# An antibody Fv against a bacterial 1,4-alpha-glucan branching enzyme

A surface that mixes opposite charges with exposed hydrophobic groups is awkward to bind, because covering the nonpolar patches also strips water from their charged neighbours. This site on a bacterial 1,4-alpha-glucan branching enzyme poses that problem, with basic and aliphatic side chains on its strands and acidic and aromatic ones on its loops.

The target sequence, possibly a single domain of the enzyme, is: MSESAKTTTDHDTIRKWAEARKGKPASVKGTGKGEEAGLLRINFPGYAEDNLEDISWEEFFEKFEEKKLAFLYQDEKDSHFSKLVNRDK

The starting Fv is: VH: QVQLVQSGAEVKKPGASVKVSCKAFGYTSTSYVLHWVRQAPGQGLEWVGWIRAGVGATRYAQKFQGRVTMTRDTSISTAYMELSRLRSDDTAVYYCARLSIALYDALDSWGQGTMVTVSS VL: DIQMTQSPSSVSASVGDRVTIACQASQYIYFLLNWYQQRPGKAPQLLIYAASSLHSGVPSRFSGSGSGTDFTLTINSLQPEDFATYYCQQTLTEYYTFGGGTKLEIK

In silico complex, binder last:
């Protein structure tokens, strides 16, 4: 049963999910202001994304909380499916 | 700029197979995600599936399970879609398109399309 | 699978008009909705992603709105090059689905 995506706001869950898949916290280039991180993504190896820049988990979660985001993901071994969505569900 | 160039038009008989290619230009990596989308004459867009070219992982729409195979040759930056046991209702333009994580997994570059005609 | 329903299926309009096109998802998809434009004889091109974000190079007369299940594409001052077919598409799952399309014709 491939499936139902989960949502979470727990930082450790997000970090562990991403790192298990060699994903790194990132933002979209050109969307940040000064030292502030821009639009958030998880950057996975093998996607050839020239428009992402890696950031620290600290910067990622600072922006995540500022924008009150939630992490939508599939907890299946090989799935890279994830999205940043609003917490209001 | 990423460009996707597809192989030329094909005419096939029912029961045959067709293999369409999609070559990527402008990448510095052999790893990317391509989707295949088809469009029958006068009809809308229909998603066929995707391939992650780096590792070869695939997902197919249920309608095409068992008839479609997506592969790649990373040495020439080319992905392939093969559709077997062709029927007349497989007549369509077949597009490849690139997924962009930055654009929330939208398909931001499309190939020019390959017309596949299935007729007796 | 997630069904995407577009309305109307076609619309006739004049240059300068304001046109709106609706897209409804069969389940909640947050803002994970894209719009594509397909001019006659051409491949589709990304117009709007994430419900309301304009892709690079898209004129500001295009806008997208909505979240959840109901989404709208608006063209505020229709130009000759805007006569095309428009498709919505969800990315909530790895199994993409498109709306049936809305053909915009010159009146």
């Amino acid at each position: 049963m491939s499936e139902s995506a989960k949502t979470t706001t727990d930082h450790d869950t997000i970090r562990k999910w991403a790192e298990a898949r060699k994903g790194k916290p990132a933002s979209v280039k050109g969307t940040g202001k000064g030292e502030e991180a821009g639009l958030l993504r998880i950057n996975f190896p093998g996607y050839a994304e020239d428009n992402l820049e890696d950031i620290s988990w600290e910067e990622f979660f600072e922006k995540f909380e500022e924008k009150k985001l939630a992490f939508l993901y599939q907890d299946e071994k090989d799935s890279h499916f994830s999205k940043l969505v609003n917490r209001d569900k | 700029q990423v460009q996707l160039v597809q192989s030329g038009a094909e005419v096939k008989k029912p029961g045959a197979s067709v293999k369409v290619s999609c070559k990527a230009f402008g990448y510095t990596s052999t790893s990317y995600v391509l989707h295949w989308v088809r469009q029958a004459p006068g009809q809308g867009l229909e998603w066929v599936g995707w391939i992650r070219a780096g590792v070869g992982a695939t997902r197919y729409a249920q309608k095409f399970q068992g008839r479609v195979t997506m592969t790649r040759d990373t040495s020439i930056s080319t992905a392939y879609m093969e559709l077997s046991r062709l029927r007349s209702d497989d007549t369509a333009v077949y597009y490849c398109a690139r997924l962009s994580i930055a654009l929330y997994d939208a398909l931001d570059s499309w190939g020019q399309g390959t017309m596949v005609t299935v007729s007796s | 699978d997630i069904q995407m329903t577009q309305s109307p299926s076609s619309v006739s309009a004049s240059v300068g008009d304001r046109v709106t096109i609706a897209c409804q998802a069969s389940q909640y998809i947050y803002f994970l909705l894209n719009w594509y434009q397909q001019r006659p004889g051409k491949a589709p091109q990304l117009l709007i992603y994430a419900a309301s974000s304009l892709h690079s190079g898209v004129p500001s007369r295009f806008s997208g709105s909505g979240s959840g299940t109901d989404f709208t594409l608006t063209i505020n001052s229709l130009q000759p090059e805007d006569f095309a077919t428009y498709y919505c598409q969800q990315t909530l799952t790895e199994y993409y689905t498109f709306g049936g399309g809305t053909k915009l014709e010159i009146k």

All structures and binding outcomes described here are predicted by computation, and none is measured. Numbering is sequential along each chain and follows no antibody scheme. Binder residues are labelled heavy or light, and each round compares a variant with the best design so far.

## Heavy-chain loops and light CDR3

In round 1, with heavy V33L and light Y28D, the binder is predicted to bind about as tightly as the start. Heavy Leu33 rests against target Tyr47, as valine does. Light Asp28 trades a glancing contact with target Asp88 for a salt bridge to target Lys89, and light CDR3 adds contacts with target Leu72 and Ser2. These gains bring no evident benefit, and neither replacement is kept.

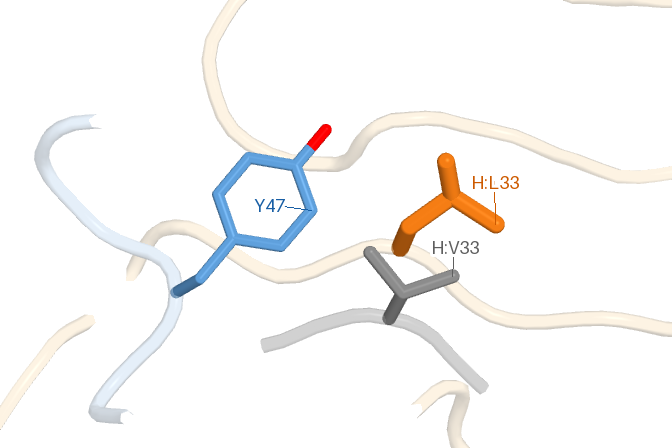
Heavy V33L beside target Tyr47, with the old side chain in gray, the new one in orange and the target in blue. The close-ups each come from a single predicted structure, whose polar contacts are dashed; the text counts only contacts that most of the models share.

In round 2, the binder with heavy I101Y is expected to bind about as avidly as the start. This CDR3 position retains its backbone hydrogen bonds to target Arg41 and Glu49, while its side chain exchanges target Tyr47, Glu49 and Leu52 for Phe44. The ring may simply substitute comparable packing, and isoleucine stays.

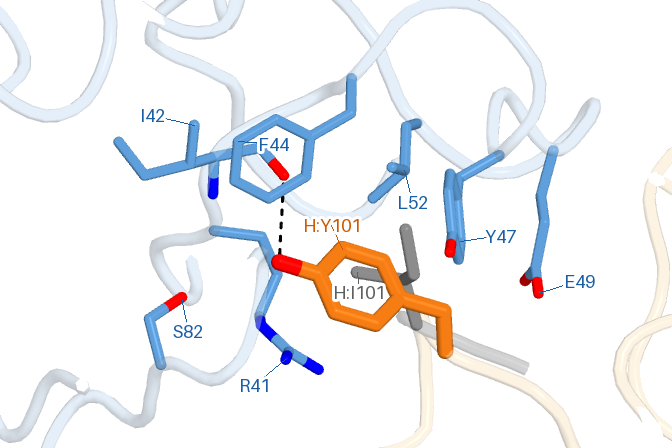
Heavy I101Y among target Arg41, Phe44, Tyr47, Glu49 and Leu52.

In round 3, light T91N/L92V leaves the binder with better predicted binding, and both replacements are carried forward. Light Asn91 lacks threonine's backbone hydrogen bond to target Lys83 in this model, although later models show it. Light Val92, like leucine, only grazes target Leu72 and Phe81. The contacts do not explain the gain, and neither replacement can be credited alone.

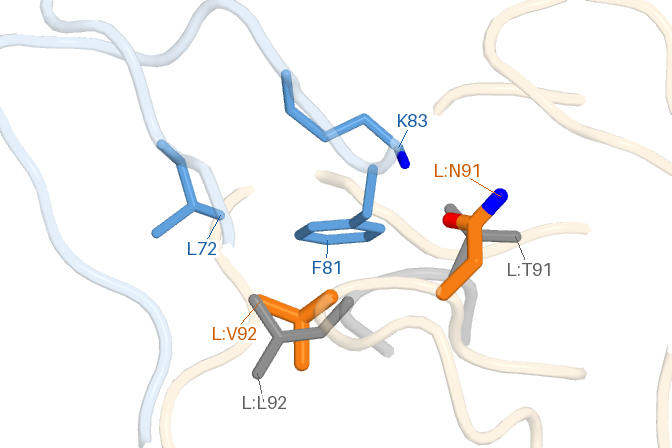
Light T91N/L92V near target Leu72, Phe81 and Lys83.

## Heavy CDR1 and CDR2 at the target's Tyr47 loop

In round 4, with heavy T28I/S29L, the modelled binder holds the target about as tightly as the best design so far. Heavy Thr28 skims target Ala48, and heavy Ser29 hydrogen-bonds to the backbone of target Gly46, whereas neither hydrophobic successor finds a lasting partner. A new contact between heavy Tyr32 and target Glu49 may compensate. The pair is set aside.

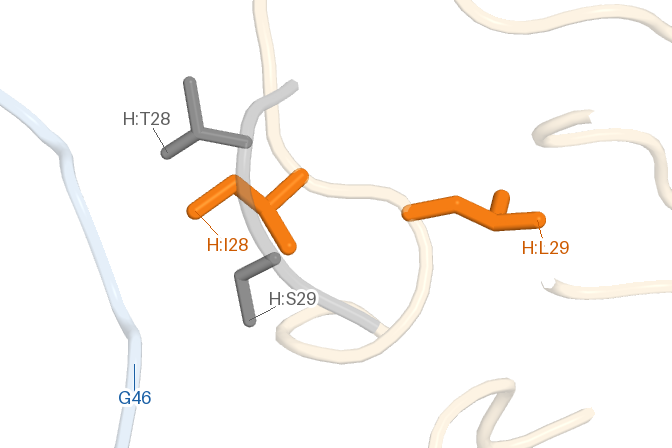
Heavy T28I/S29L near target Gly46, with the old binder superposed on the new pose.

In round 5, the binder with heavy A57D is predicted to bind about as avidly as before. Alanine lies just within reach of target Asp78, while aspartate settles against target Tyr47. Heavy Val55 gains contacts with that loop, but heavy Ser31 leaves target Gly46 and heavy Arg52 leaves target His80. The changes plausibly cancel, and the variant is not adopted.

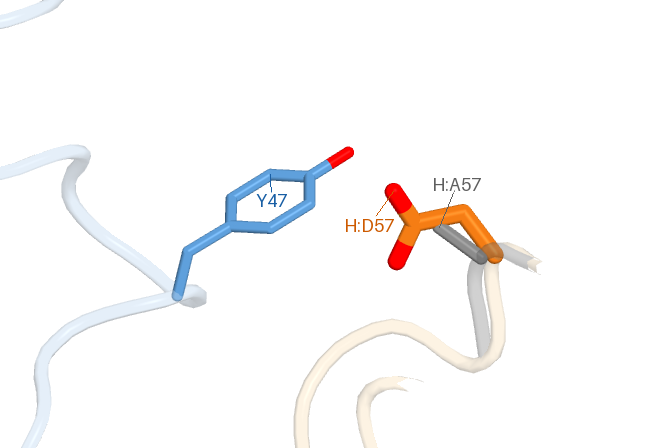
Heavy A57D beside target Tyr47, with the old binder superposed on the new pose.

In round 6, heavy S31V/R52Y makes predicted binding far worse and is discarded. The Fv moves on the target: heavy position 31 passes from target Gly46 to Gln74, and heavy position 52 from target His80 to Ala5 and Phe81. Displacement of heavy CDR1 from its usual loop may be the cost, though this round cannot separate the two replacements.

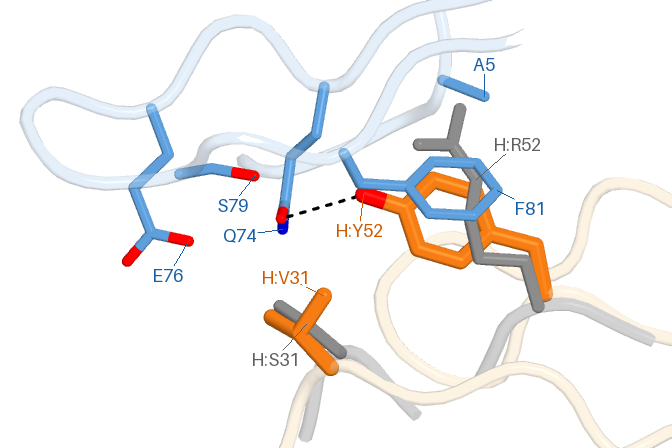
Heavy S31V/R52Y near target Ala5, Gln74 and Phe81, with the old binder superposed on the new pose.

## Heavy CDR3 and light CDR1 over the strands

In round 7, with heavy A57D/Y104E, the binder is predicted to bind more tightly, and it becomes the best design so far. Heavy Tyr104 lies against target Arg41 and Lys83 and hydrogen-bonds to the backbone of target Leu84; glutamate instead contacts target Leu39. Heavy Asp57 only brushes target Tyr47. Since heavy A57D alone is neutral, Y104E probably supplies the gain, at least in this pairing. Its negative charge may suit the nearby basic residues even without a salt bridge.

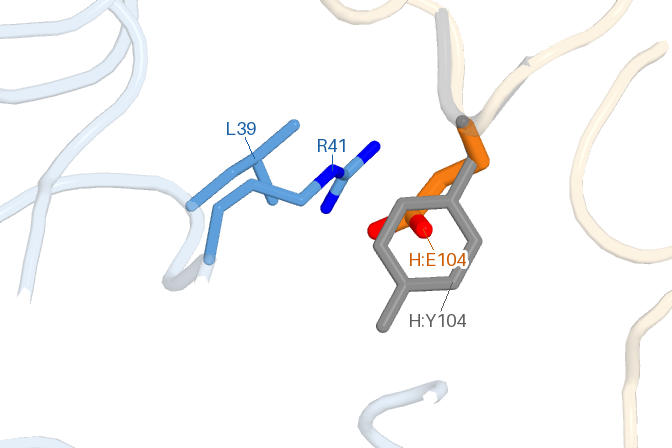
Heavy Y104E near target Leu39 and Arg41, with the old binder superposed on the new pose.

In round 8, the binder with heavy E104P and light F31K is expected to bind far less avidly. Proline removes the charge, loses target Leu39 and may distort the loop. Light Phe31 covers target Val85 and Asn86, whereas lysine scarcely reaches the latter and brings positive charge toward an already basic region. Either replacement could be responsible, and both are dropped.

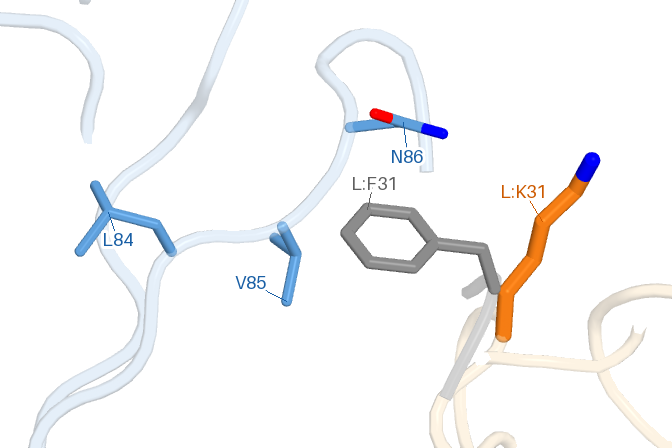
Light F31K beside target Leu84, Val85 and Asn86.

In round 9, heavy S29G with light Y30I ends up binding far worse in the prediction. Heavy Gly29 gains a backbone hydrogen bond to target Asp50, and light Ile30 reaches target Leu72 and Lys89 as well as tyrosine's partner, Val85. However, light Asn91 loses its backbone bond to target Lys83. The contacts explain so large a drop poorly; a more flexible heavy loop or the missing ring may contribute. Neither replacement is retained.

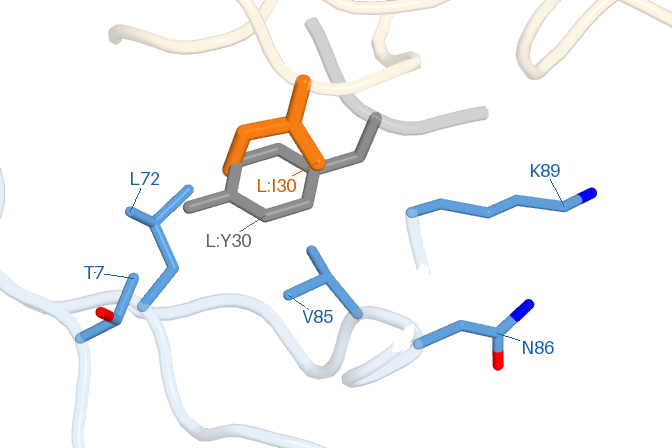
Light Y30I among target Leu72, Val85 and Lys89.

## Heavy position 52 and the target's basic patch

In round 10, with heavy R52Y, the computed binding is about as tight as before. Tyrosine preserves arginine's contact with target Tyr47 and adds target His80, while the Fv repositions and exchanges several hydrogen bonds. This tolerance points to heavy S31V, or the combination, as the problem in round 6, although the background now differs. Arginine stays.

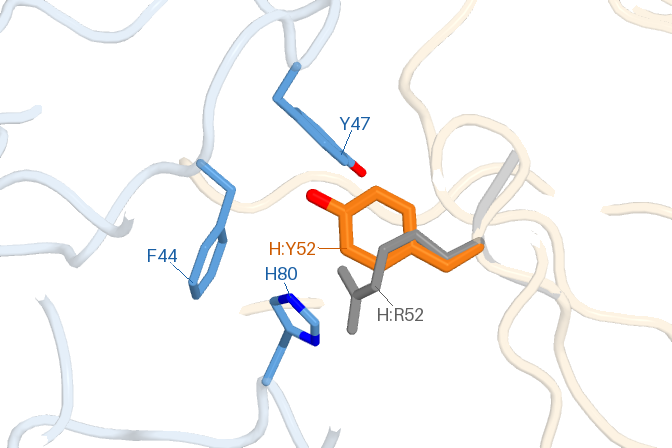
Heavy R52Y near target Phe44, Tyr47 and His80, with the old binder superposed on the new pose.

In round 11, the binder with heavy R52H is expected to bind about as avidly as the best design so far, which remains unchanged. Histidine also lies against target Tyr47 and hydrogen-bonds to its backbone. Heavy Asp57 gains a hydrogen bond to the same residue as heavy Ser31 loses one. Arginine, tyrosine and histidine all offer a flat group, which may be what this contact needs.

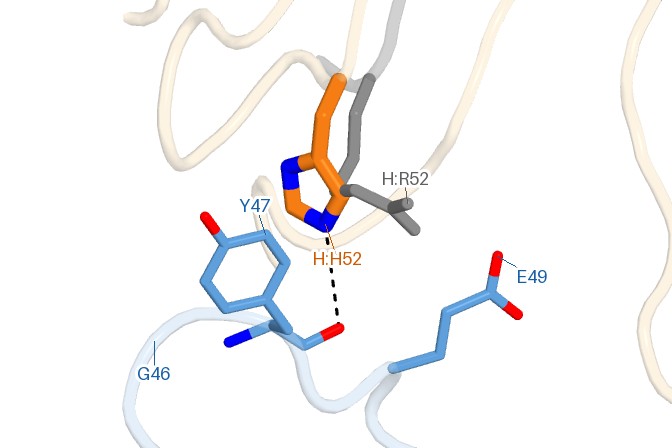
Heavy R52H beside target Gly46, Tyr47 and Glu49.

In round 12, heavy D105I makes predicted binding far worse and is rejected. Heavy Asp105 forms salt bridges with target Arg41 and Lys83, which isoleucine cannot do. The variant cannot be placed reliably on the target, so its contacts are unknown, but leaving those positive charges without their partner is the likely cause.

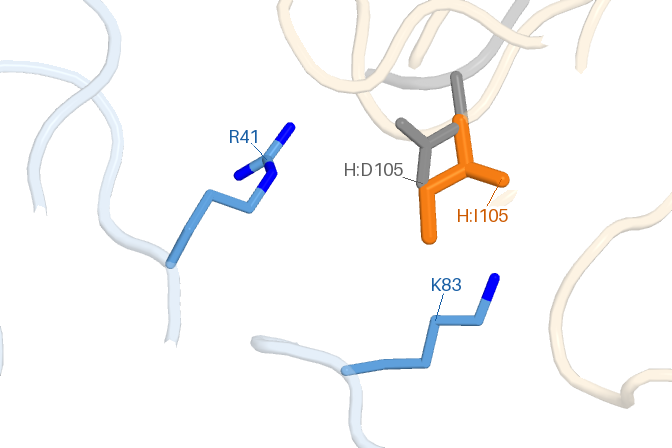
Heavy D105I with target Arg41 and Lys83.

In round 13, with heavy S29T and light N91D, the binder is predicted to bind less tightly. Heavy Thr29, like serine, makes only marginal contact with target Asp50. Light Asp91 keeps the backbone bond to target Lys83 and adds a salt bridge, while heavy Ile101 loses target Leu52. Another carboxylate at this lysine may not repay the cost of shedding its water, though its effect is not isolated. Both replacements are dropped.

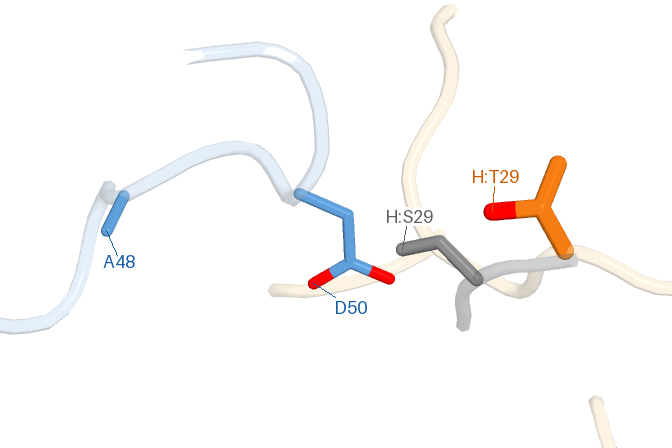
Heavy S29T near target Ala48 and Asp50.

## Heavy position 101 and the surrounding loops

In round 14, the binder with heavy I101M is expected to bind more avidly, and it becomes the best design so far. Methionine retains isoleucine's contacts with target Val28 and Leu52 and the backbone bond to target Arg41, and now also lies against that arginine. A flexible, unbranched side chain may fit here better than branched isoleucine or a rigid tyrosine ring.

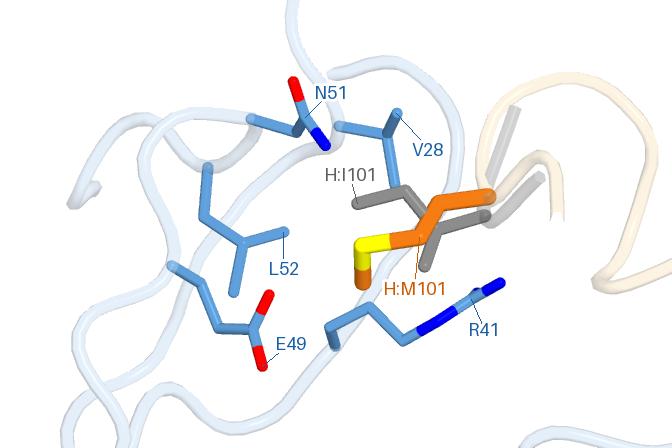
Heavy I101M among target Val28, Arg41 and Leu52.

In round 15, heavy V55E with light L32Y gives far worse predicted binding and is discarded. Glutamate gives up valine's hydrophobic contact with target Tyr47 and hardly reaches target Pro45. Light Tyr32 engages target Lys83 more closely than leucine and bonds to the backbone of target Leu84, yet heavy Met101 loses target Val28 and heavy Glu104 loses target Leu39. Either charge near the acidic loop or crowding of heavy CDR3 could explain the result.

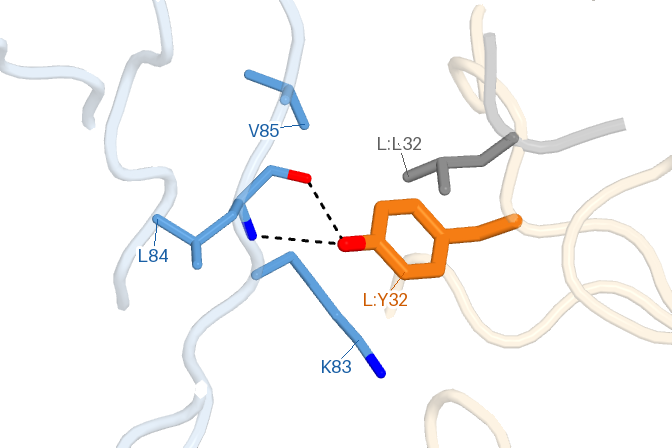
Light L32Y beside target Lys83, Leu84 and Val85.

In round 16, with heavy T30N/R52K, the modelled binder holds the target less tightly. Heavy Asn30 loses threonine's faint contact with target Asp50. Heavy Arg52 now both rests on target Tyr47 and forms a salt bridge with target Glu49, whereas lysine does neither and merely skims target His80. Positive charge alone therefore seems insufficient, although asparagine may share the blame. The pair is not kept.

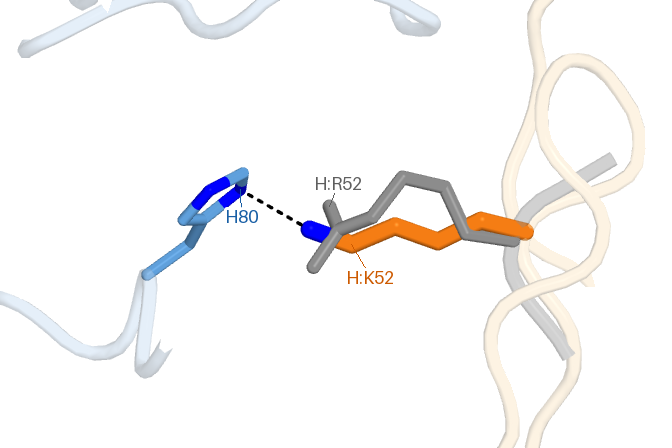
Heavy R52K near target His80, with the old binder superposed on the new pose.

In round 17, heavy D57S with light Y95D ends up binding worse in the prediction, and neither is retained. Their slight contacts, with target Tyr47 and Met1 respectively, disappear, and heavy Val55 also parts from target Tyr47. Such small direct losses suggest an indirect effect, perhaps on the support of neighbouring loops.

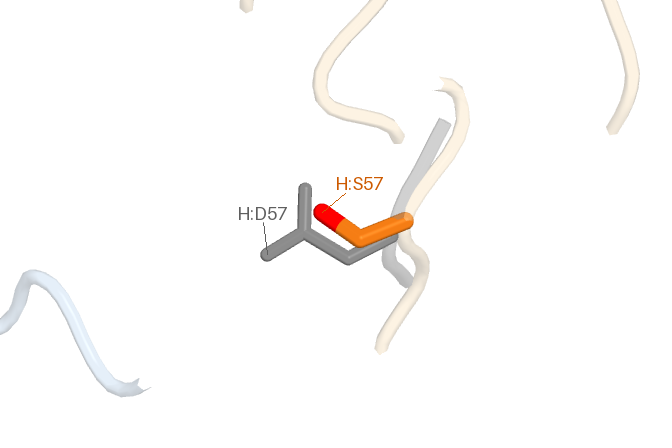
Heavy D57S, with the old binder superposed on the new pose and no target residue close enough to draw.

In round 18, with heavy D57V and light E94Q, the binder is predicted to bind about as tightly as before. Heavy Val57 loses aspartate's slight contact with target Tyr47, while light Gln94 rests on target Phe81 as glutamate does. Neither charge seems essential, which casts some suspicion on light Y95D in round 17. The variant is not adopted.

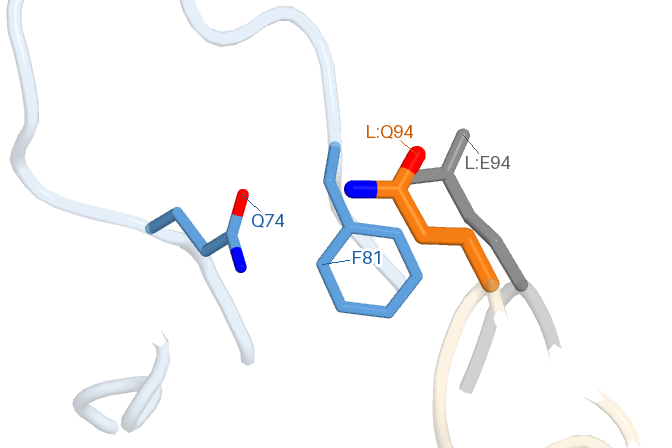
Light E94Q near target Gln74 and Phe81.

## The whole interface

The best design of the series carries heavy A57D/I101M/Y104E and light T91N/L92V. It is predicted to bind far better than the start, and its interface is modelled with confidence.

Its sequence is: VH: QVQLVQSGAEVKKPGASVKVSCKAFGYTSTSYVLHWVRQAPGQGLEWVGWIRAGVGDTRYAQKFQGRVTMTRDTSISTAYMELSRLRSDDTAVYYCARLSMALEDALDSWGQGTMVTVSS VL: DIQMTQSPSSVSASVGDRVTIACQASQYIYFLLNWYQQRPGKAPQLLIYAASSLHSGVPSRFSGSGSGTDFTLTINSLQPEDFATYYCQQNVTEYYTFGGGTKLEIK

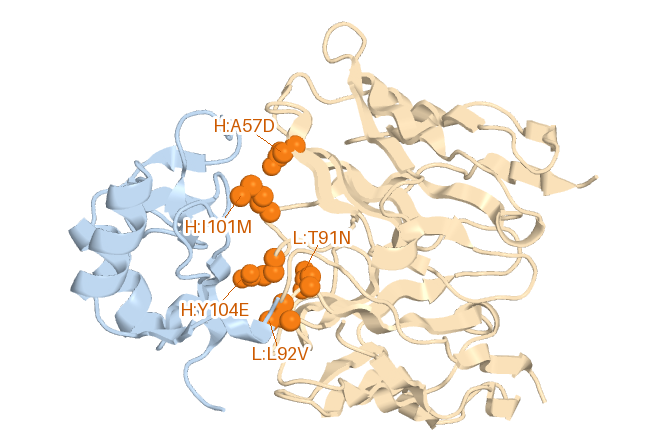
The final complex, with the target in pale blue, the binder in pale orange and side chains that differ from the start as orange spheres.

The predictions favor an acidic heavy CDR3 against the target's basic strands. Heavy Asp105, paired with target Arg41 and Lys83, is the clearest requirement. Nearby, glutamate is preferred at heavy position 104, and a flexible hydrophobic methionine at heavy position 101, against target Val28, Arg41 and Leu52.

At the target's Tyr47 loop, the favored designs keep a flat side chain at heavy position 52, nonpolar heavy Val55, and small polar heavy Ser29 and Ser31, which hydrogen-bond to target residues Ala48 through Asp50. They also keep aromatic light Tyr30 and Phe31 over target Val85, neutral light Asn91 at target Lys83, and glutamate or glutamine at light position 94 against target Phe81. Most of these preferences rest on paired replacements and are less certain.

The predictions argue against removing the charge of heavy Asp105 and, more tentatively, against placing charges at hydrophobic contacts or enlarging heavy Ser31 and light Leu32. An added salt bridge or hydrogen bond is not in itself a sign of better predicted binding, particularly when heavy CDR3 loses packing in the same variant.